The target is a YCII-related domain-containing protein.

Target sequence: MKYLVMVQGTQADYEAMAGKGSADSPAWNEKDMQAMVAFMQKINDDLAESGELVDGQGLTSPARTRHVSLDGEGRPVVTDGPYGETKEVLAGYWVLDCASLERVTEIAARVARCPQPEGAPEYPVVIRPIAGSADEI

Starting nanobody (VHH), numbered sequentially along the chain: QVQLQESGGGLVQAGGSLRLSCAGSGRFYRITSFAWFRQAPGKEREFVSSINIIFSKTVYRDSVKGRFTIARDNAANAVYLQMNSLKPEDTAVYYCAAASVFEDVDYWGQGTQVTVSS

Computed backbone of the complex, before any changes:
Amino acid sequence: MKYLVMVQGTQADYEAMAGKGSADSPAWNEKDMQAMVAFMQKINDDLAESGELVDGQGLTSPARTRHVSLDGEGRPVVTDGPYGETKEVLAGYWVLDCASLERVTEIAARVARCPQPEGAPEYPVVIRPIAGSADEI
Amino acid sequence: QVQLQESGGGLVQAGGSLRLSCAGSGRFYRITSFAWFRQAPGKEREFVSSINIIFSKTVYRDSVKGRFTIARDNAANAVYLQMNSLKPEDTAVYYCAAASVFEDVDYWGQGTQVTVSS
């Protein structure tokens, strides 16, 4: 069964990882970045070896977001830019093909251990089962 | 504050091979992806290949698939482009580019000349 596994972040977190710390999120130094990259590379390599990795991406900062809505006449209304500095948004995801929810929960717990600097905000790793074409509508 | 330096360009006969290298320095540790672009005289710069270094995920321009391979070298803070079965239409200046999901600035190297003679 396929699962969407999601990590969250804010504009403040992205700025902190670029080296611009704030009261909301401490700056990341070279060692912090190297530790995170090595940890994530190992997880992704292991998932590729097991055949569980279908897809995975990191997303750019919320500052590069485009919002599209419709007005009362059905015409597109477009706005660009970030949510608020502390609004949690999707920062990255995996699509995993795992034997069970228990297995994908183990993977998410491993993701949640990813190194980060002291005082960094923490958010849950979110799992959503992906509807199957034959089994679900 | 990232500096990129390409190397490995040169003159080669059609059907030959070259390996380009892109070495990074400065705040290189914040880079999450690399790409190769090329520009032939009188043409616009075009995408060749990219790699996401977190997922080891690669993308290739259709005309180079099966001939070119992009890879990272974790030990050397470098990205390579292995170019096999080179054709005269591959003649261009090849540029390394780098980007980060955490920064809104792309970085570019100065380019290296690749010339494929028929």
């Amino acid at each position: 069964m396929k699962y969407l596994v999601m990590v969250q972040g804010t504009q403040a977190d992205y700025e902190a990882m670029a080296g611009k710390g704030s009261a909301d999120s401490p700056a990341w130094n070279e060692k912090d970045m190297q530790a995170m990259v090595a940890f994530m590379q190992k997880i992704n390599d292991d998932l590729a070896e097991s055949g569980e990795l279908v897809d995975g991406q990191g997303l750019t900062s919320p500052a590069r977001t485009r919002h599209v809505s419709l007005d009362g006449e059905g015409r597109p209304v477009v706005t660009d830019g970030p949510y608020g500095e502390t609004k949690e948004v999707l920062a990255g995801y995996w699509v995993l093909d795992c034997a069970s929810l228990e297995r994908v929960t183990e993977i998410a717990a491993r993701v949640a251990r990813c190194p980060q600097p002291e005082g960094a905000p923490e958010y849950p790793v979110v799992i959503r089962p992906i509807a199957g074409s034959a089994d679900e509508i | 504050q990232v500096q990129l330096q390409e190397s490995g360009g040169g003159l080669v006969q059609a059907g030959g091979s070259l390996r380009l290298s892109c070495a990074g320095s400065g705040r290189f540790y914040r880079i999450t992806s690399f790409a190769w672009f090329r520009q032939a005289p009188g043409k616009e710069r075009e995408f060749v290949s990219s790699i996401n270094i977190i997922f080891s995920k690669t993308v290739y321009r259709d005309s180079v698939k099966g001939r070119f391979t992009i890879a990272r070298d974790n030990a050397a803070n470098a990205v390579y482009l292995q170019m096999n079965s080179l054709k005269p239409e591959d003649t261009a200046v090849y540029y390394c580019a780098a980007a980060s999901v955490f920064e809104d600035v792309d970085y570019w190297g100065q380019g290296t000349q690749v010339t494929v003679s028929s």

All structures and changes in binding described here are computed by a model, not measured.

## Step 1: positions 54, 56 and 103

Changing the binder's I to F at position 54, S to T at position 56 and E to D at position 103 gives a poorer predicted binder than the starting design, which remains the baseline. In CDR2, F54 keeps its contacts and adds target M36, while T56 and D103 stay peripheral. Binder R30 loses a hydrogen bond to the backbone of target W28, so the larger ring may disturb the fit elsewhere.

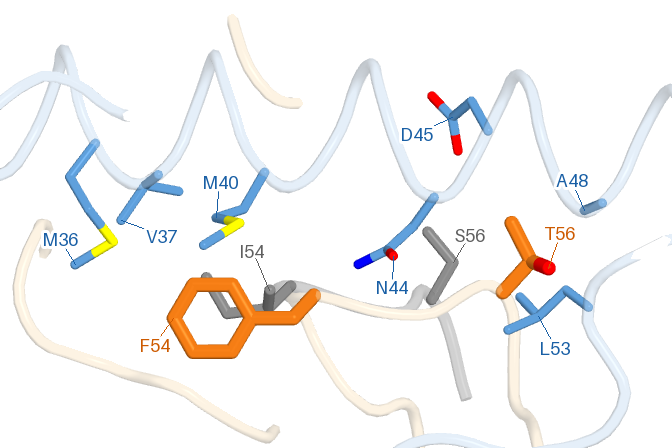
I to F at position 54 and S to T at position 56, with old side chains gray, new ones orange, and target residues including M36, V37 and D45 blue. These views use one predicted model apiece and draw its polar contacts as dashes; only those that persist from model to model count as bonds in the text.

## Step 2: positions 53, 57 and 102

With I to E at position 53, K to R at position 57 and F to L at position 102, computed binding goes down. E53 still hydrogen-bonds to target Q41, and R57 preserves the salt bridge to target D55. In CDR3, however, F102 lies against target Y14, M17 and M33, whereas leucine reaches Y14 and A18. Giving up both methionines is a plausible cost, as is binder I54 parting from target V37.

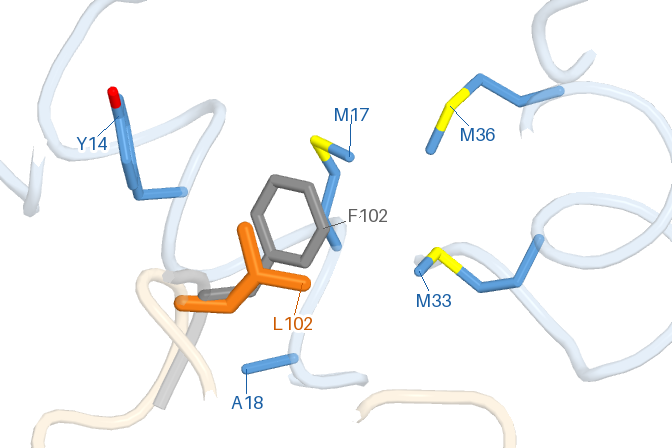
F to L at position 102, beside target Y14, M17, A18 and M33.

## Step 3: positions 55 and 56

Substituting F to V at position 55 and S to D at position 56 greatly reduces predicted binding. The variant cannot be placed reliably, so only the old contacts offer clues. Valine probably cannot span the surface that F55 covers on target N44, G56, Q57 and W94, and D56 would bring a negative charge close to target D45.

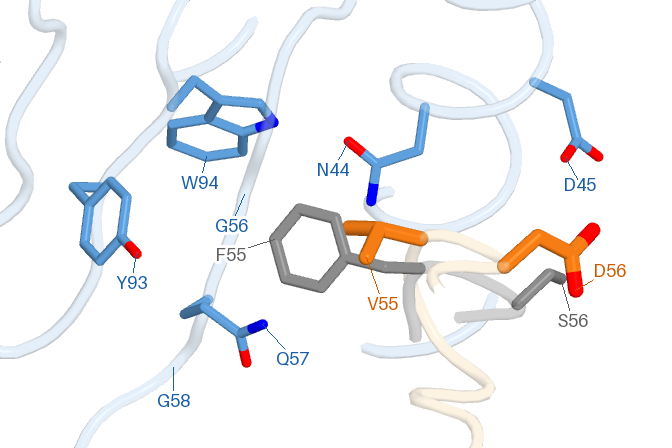
F to V at position 55 and S to D at position 56, near target N44, D45 and W94.

## Step 4: positions 54, 55 and 57

A variant with I to S at position 54, F to I at position 55 and K to H at position 57 underperforms badly in silico. Its binding geometry is uncertain. The substitutions remove a hydrophobic partner for target V37, the ring beside target W94 and a dependable positive charge opposite target D55. Any of these losses could matter.

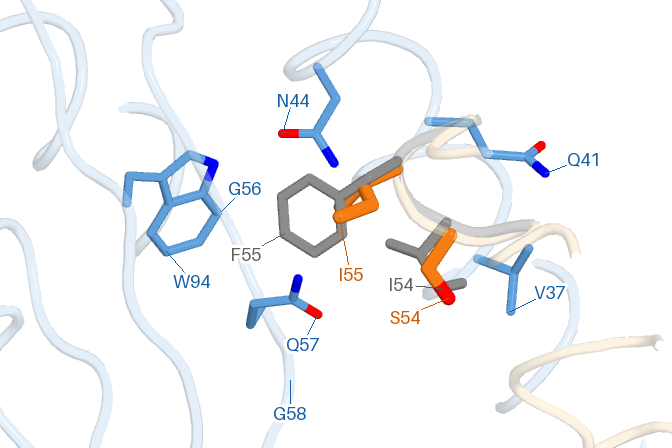
I to S at position 54 and F to I at position 55, laid onto the baseline's pose near target V37, N44 and W94.

## Step 5: positions 29 and 30

In CDR1, Y to V at position 29 and R to E at position 30 lower computed binding. V29 retains target M33 but loses target E30. The original R30 hydrogen-bonds to the target backbone at M17, A18 and W28, while the glutamate finds no lasting partner. A carboxylate cannot donate hydrogen bonds to backbone carbonyls, which may explain part of the decline.

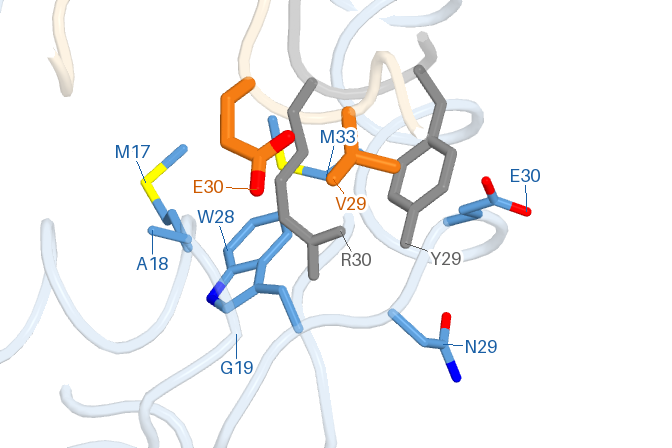
Y to V at position 29 and R to E at position 30, near target A18, W28, E30 and M33.

## Step 6: positions 53, 54 and 102

Combining I to V at position 53, I to R at position 54 and F to H at position 102 makes a far poorer predicted binder. No dependable model of the complex emerges. Arginine would put a charge against target V37, and histidine a polar ring against target M17 and M33, so both hydrophobic patches may suffer.

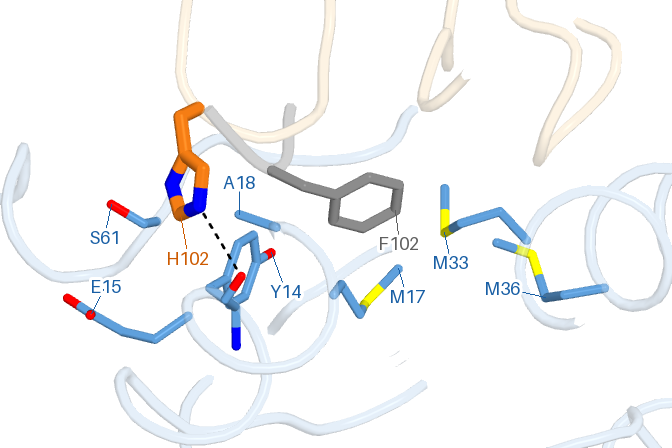
F to H at position 102, with target Y14, M17 and M33.

## Step 7: positions 54, 55 and 103

After I to L at position 54, F to W at position 55 and E to I at position 103, predicted binding is essentially unchanged, and the baseline stands. L54 reproduces the isoleucine's contacts, and I103 only grazes target A18. W55 keeps the phenylalanine's partners and adds target M40 and G58. The site appears to accept a larger ring, though the extra contact brings no net gain in this combination.

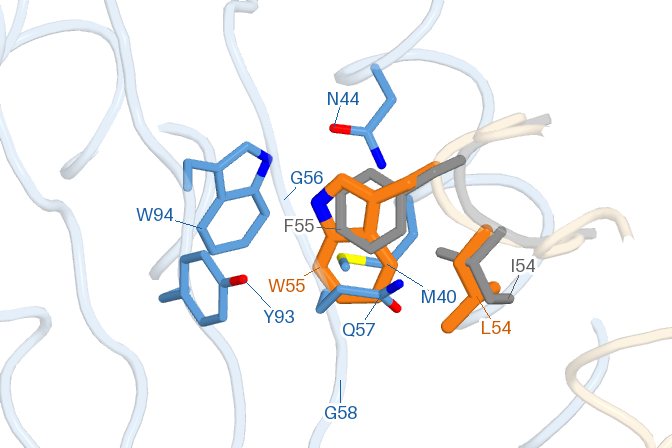
I to L at position 54 and F to W at position 55, beside target M40, N44, G58 and W94.

## Step 8: positions 29, 101 and 103

The design carrying Y to F at position 29, V to N at position 101 and E to F at position 103 underperforms in silico. F29 keeps the tyrosine's contacts, and F103 settles against target A18. Where V101 rests on target L59, N101 only skims the surface. That loosening may be the cost, but it could arise from either CDR3 substitution.

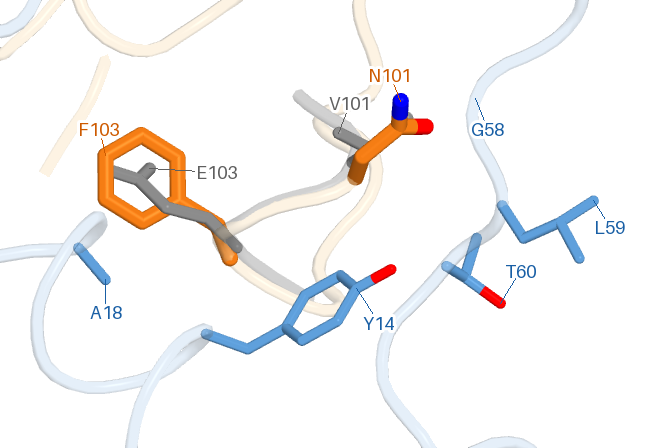
V to N at position 101 and E to F at position 103, near target A18 and L59.

## Step 9: positions 29, 55 and 101

With Y to D at position 29, F to Y at position 55 and V to S at position 101, computed binding falls steeply. The binder's placement is unreliable, leaving several possible causes. D29 may repel target E30, the hydroxyl of Y55 may fit poorly near target W94, and serine offers target L59 little nonpolar surface.

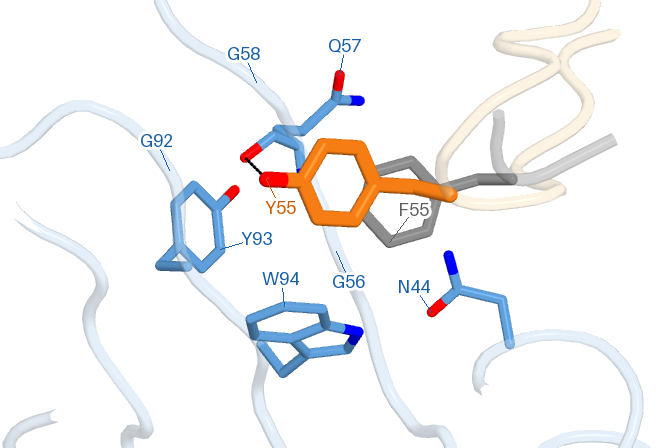
F to Y at position 55, among target N44, G56, Q57 and W94.

## Step 10: positions 30, 55 and 104

Introducing R to I at position 30, F to G at position 55 and D to K at position 104 yields a much poorer predicted binder. The model settles on no trustworthy arrangement. Glycine removes the ring at position 55 entirely, a likely penalty, but the hydrogen bonds of binder R30 also go, and K104 would face a like charge in target R64.

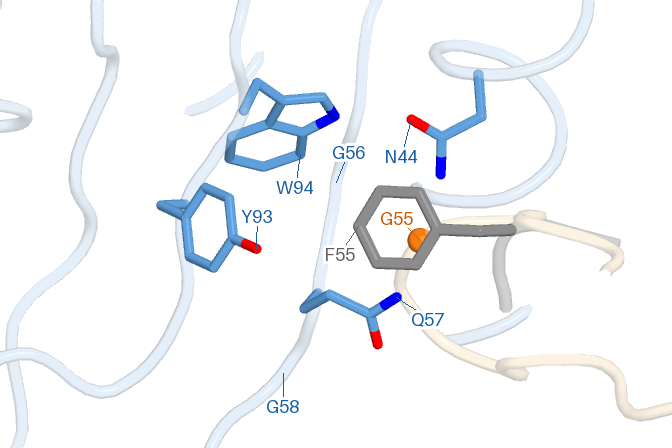
F to G at position 55, with target N44, Q57 and W94.

## Step 11: positions 29 and 103

The pair Y to S at position 29 and E to D at position 103 leaves predicted binding about level and is not kept. S29 trades the ring's packing against target E30 and M33 for a hydrogen bond to E30, and binder R27 and R30 form salt bridges with that same glutamate. These polar contacts may offset the missing ring. D103 makes no persistent contact.

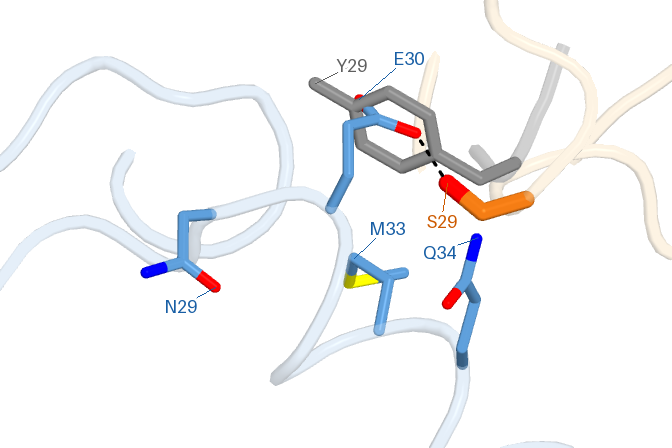
Y to S at position 29, beside target E30 and M33.

## Step 12: positions 56 and 101

With S to K at position 56 and V to D at position 101, predicted binding is improved, and both enter the baseline. Serine hardly reaches target D45, but the longer, positively charged lysine forms a salt bridge with it and lies along target Q41. D101 stays against target L59 and gains a backbone-to-backbone hydrogen bond with target S61. Either substitution, or both, could supply the gain.

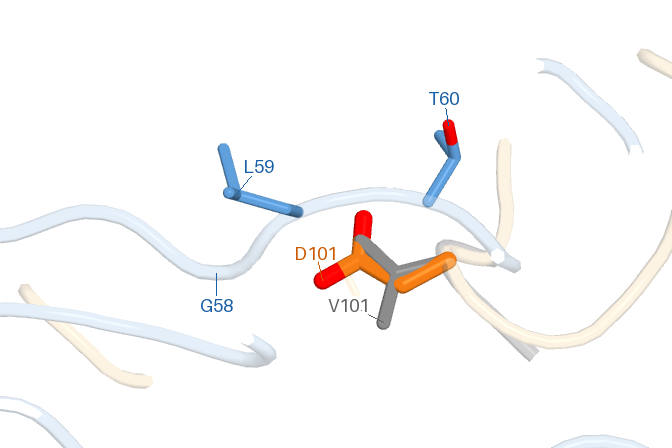
V to D at position 101, next to target G58, L59 and T60.

## Step 13: positions 30, 53 and 101

Adding R to L at position 30, I to V at position 53 and D to N at position 101 produces a better predicted binder, which becomes the baseline. N101 retains the aspartate's contacts, meets target T60 and hydrogen-bonds to the backbone of target G58, plausibly because an amide can donate where a carboxylate cannot. Its looser fit in step 8 suggests that the surrounding residues matter.

L30 gives up the arginine's hydrogen bonds and leans on target M33, while binder R27 takes over bonding to the backbone of target A18. V53 keeps its main-chain bond to target Q41.

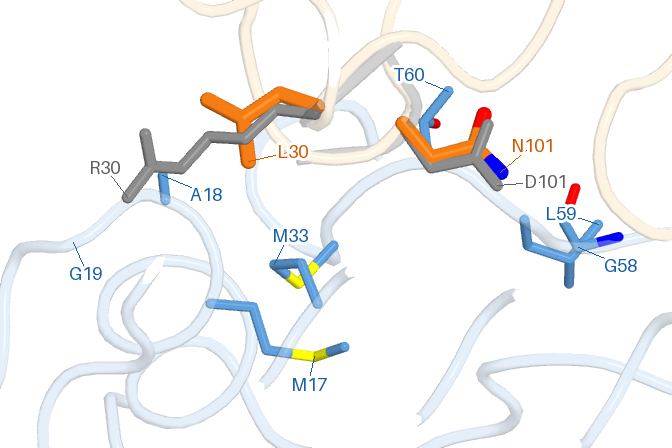
R to L at position 30 and D to N at position 101, with target M33, G58, L59 and T60.

## Step 14: positions 30 and 100

Following L to E at position 30 and S to A at position 100, computed binding goes down. The glutamate only brushes target M33, where leucine packs, and A100 loses the serine's faint contact with target R64. Binder N101 also lets go of target G58, L59 and T60 and meets A18 instead. A new salt bridge from binder E103 to target R64 apparently fails to compensate.

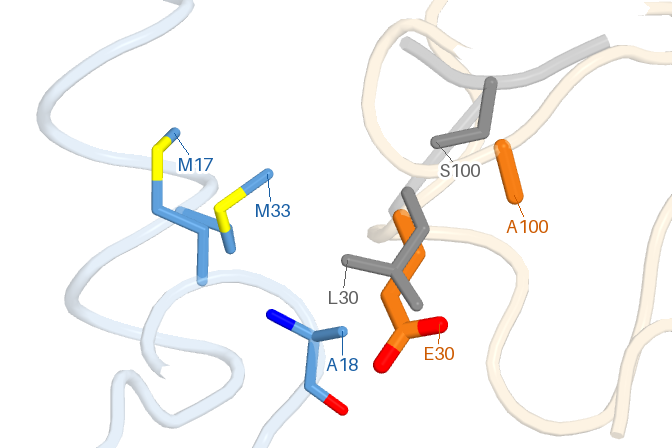
L to E at position 30 and S to A at position 100, with target M17, A18 and M33.

## Step 15: positions 100, 101 and 102

Together, S to Y at position 100, N to L at position 101 and F to Y at position 102 reduce predicted binding. Y100 finds no stable partner. L101 loses the asparagine's hydrogen bonds and moves to target M17, while Y102 leaves target M17 and M33 for G58, L59 and T60. The neighbours roughly exchange sites, suggesting that hydrogen bonding at position 101 helps orient the loop.

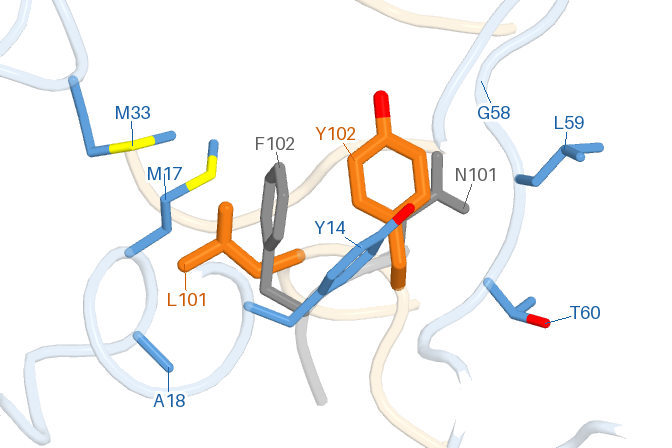
N to L at position 101 and F to Y at position 102, near target Y14, M17 and L59.

## Step 16: positions 34, 102 and 106

The variant with F to Y at position 34, F to Y at position 102 and D to E at position 106 outperforms the baseline in silico and replaces it. With N101 present, Y102 stays on target Y14, M17 and M33 and adds A18. N101 itself gains a hydrogen bond to the backbone of target L59. Neither Y34 nor E106 holds a target contact, which points toward Y102, although indirect effects cannot be excluded.

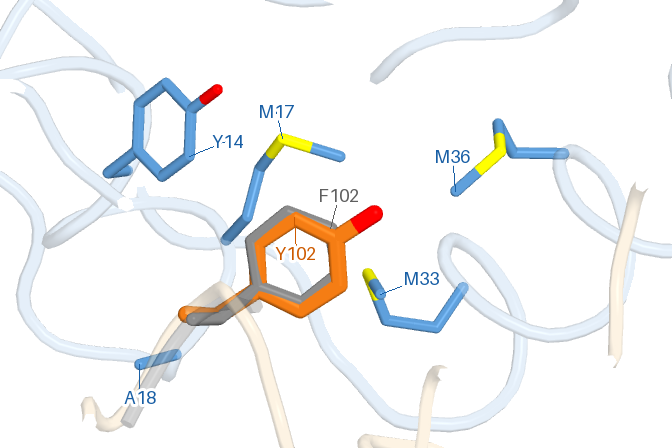
F to Y at position 102, against target Y14, M17, A18 and M33.

## Step 17: positions 27, 29 and 102

With R to Y at position 27, Y to D at position 29 and Y to W at position 102, predicted binding is sharply reduced. Y27 loses the arginine's bond to target A18, and D29 scarcely meets target M33. W102 shifts from target A18 and M33 toward G58, L59 and T60, while binder N101 loses its bonds to G58 and L59. The bulkier ring may displace the asparagine just as CDR1 loosens.

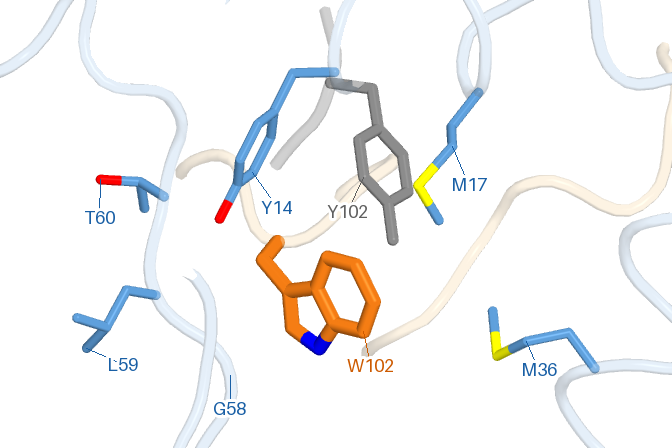
Y to W at position 102, with the old binder laid onto the new pose near target Y14, M17, G58 and L59.

## The resulting design

The best design comes from step 16 and is a far better predicted binder than the start, with a confidently modelled interface. Its new residues are L30, Y34, V53, K56, N101, Y102 and E106.

Final sequence: QVQLQESGGGLVQAGGSLRLSCAGSGRFYLITSYAWFRQAPGKEREFVSSINVIFKKTVYRDSVKGRFTIARDNAANAVYLQMNSLKPEDTAVYYCAAASNYEDVEYWGQGTQVTVSS

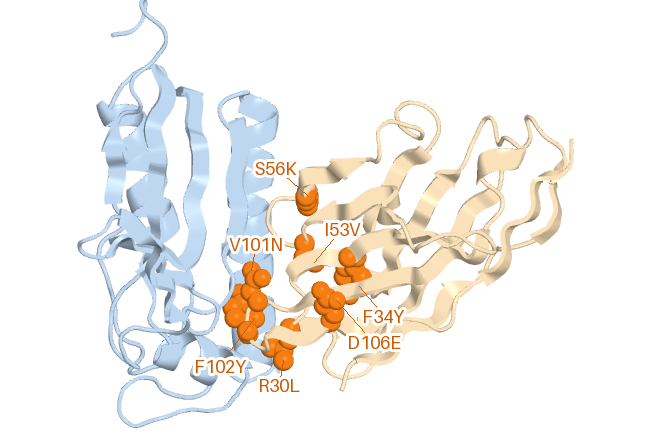
The final complex, with the target pale blue, the binder pale orange and side chains that differ from the start as orange spheres.

## What the predictions favor

In CDR2, the predictions favor an aliphatic side chain at position 54 against target M36, V37 and M40, and phenylalanine at 55 beside target W94, with tryptophan tolerated. Lysines at 56 and 57 complement target D45 and D55.

In CDR3, they favor asparagine at 101, bonding to the target backbone at G58, L59 and S61, next to tyrosine or phenylalanine at 102 on target Y14, M17 and M33. In CDR1, Y29 and L30 cover target M33 while R27 bonds to the backbone of target A18. Serine is also tolerated at 29 in the starting background.

Designs fare worse in silico with a nonaromatic residue at 55, an acidic one at 29 or 30, a polar or charged one at 54, or CDR3 changes that pull N101 off the target backbone. Because every substitution is tested alongside others, these preferences are inferences from combinations.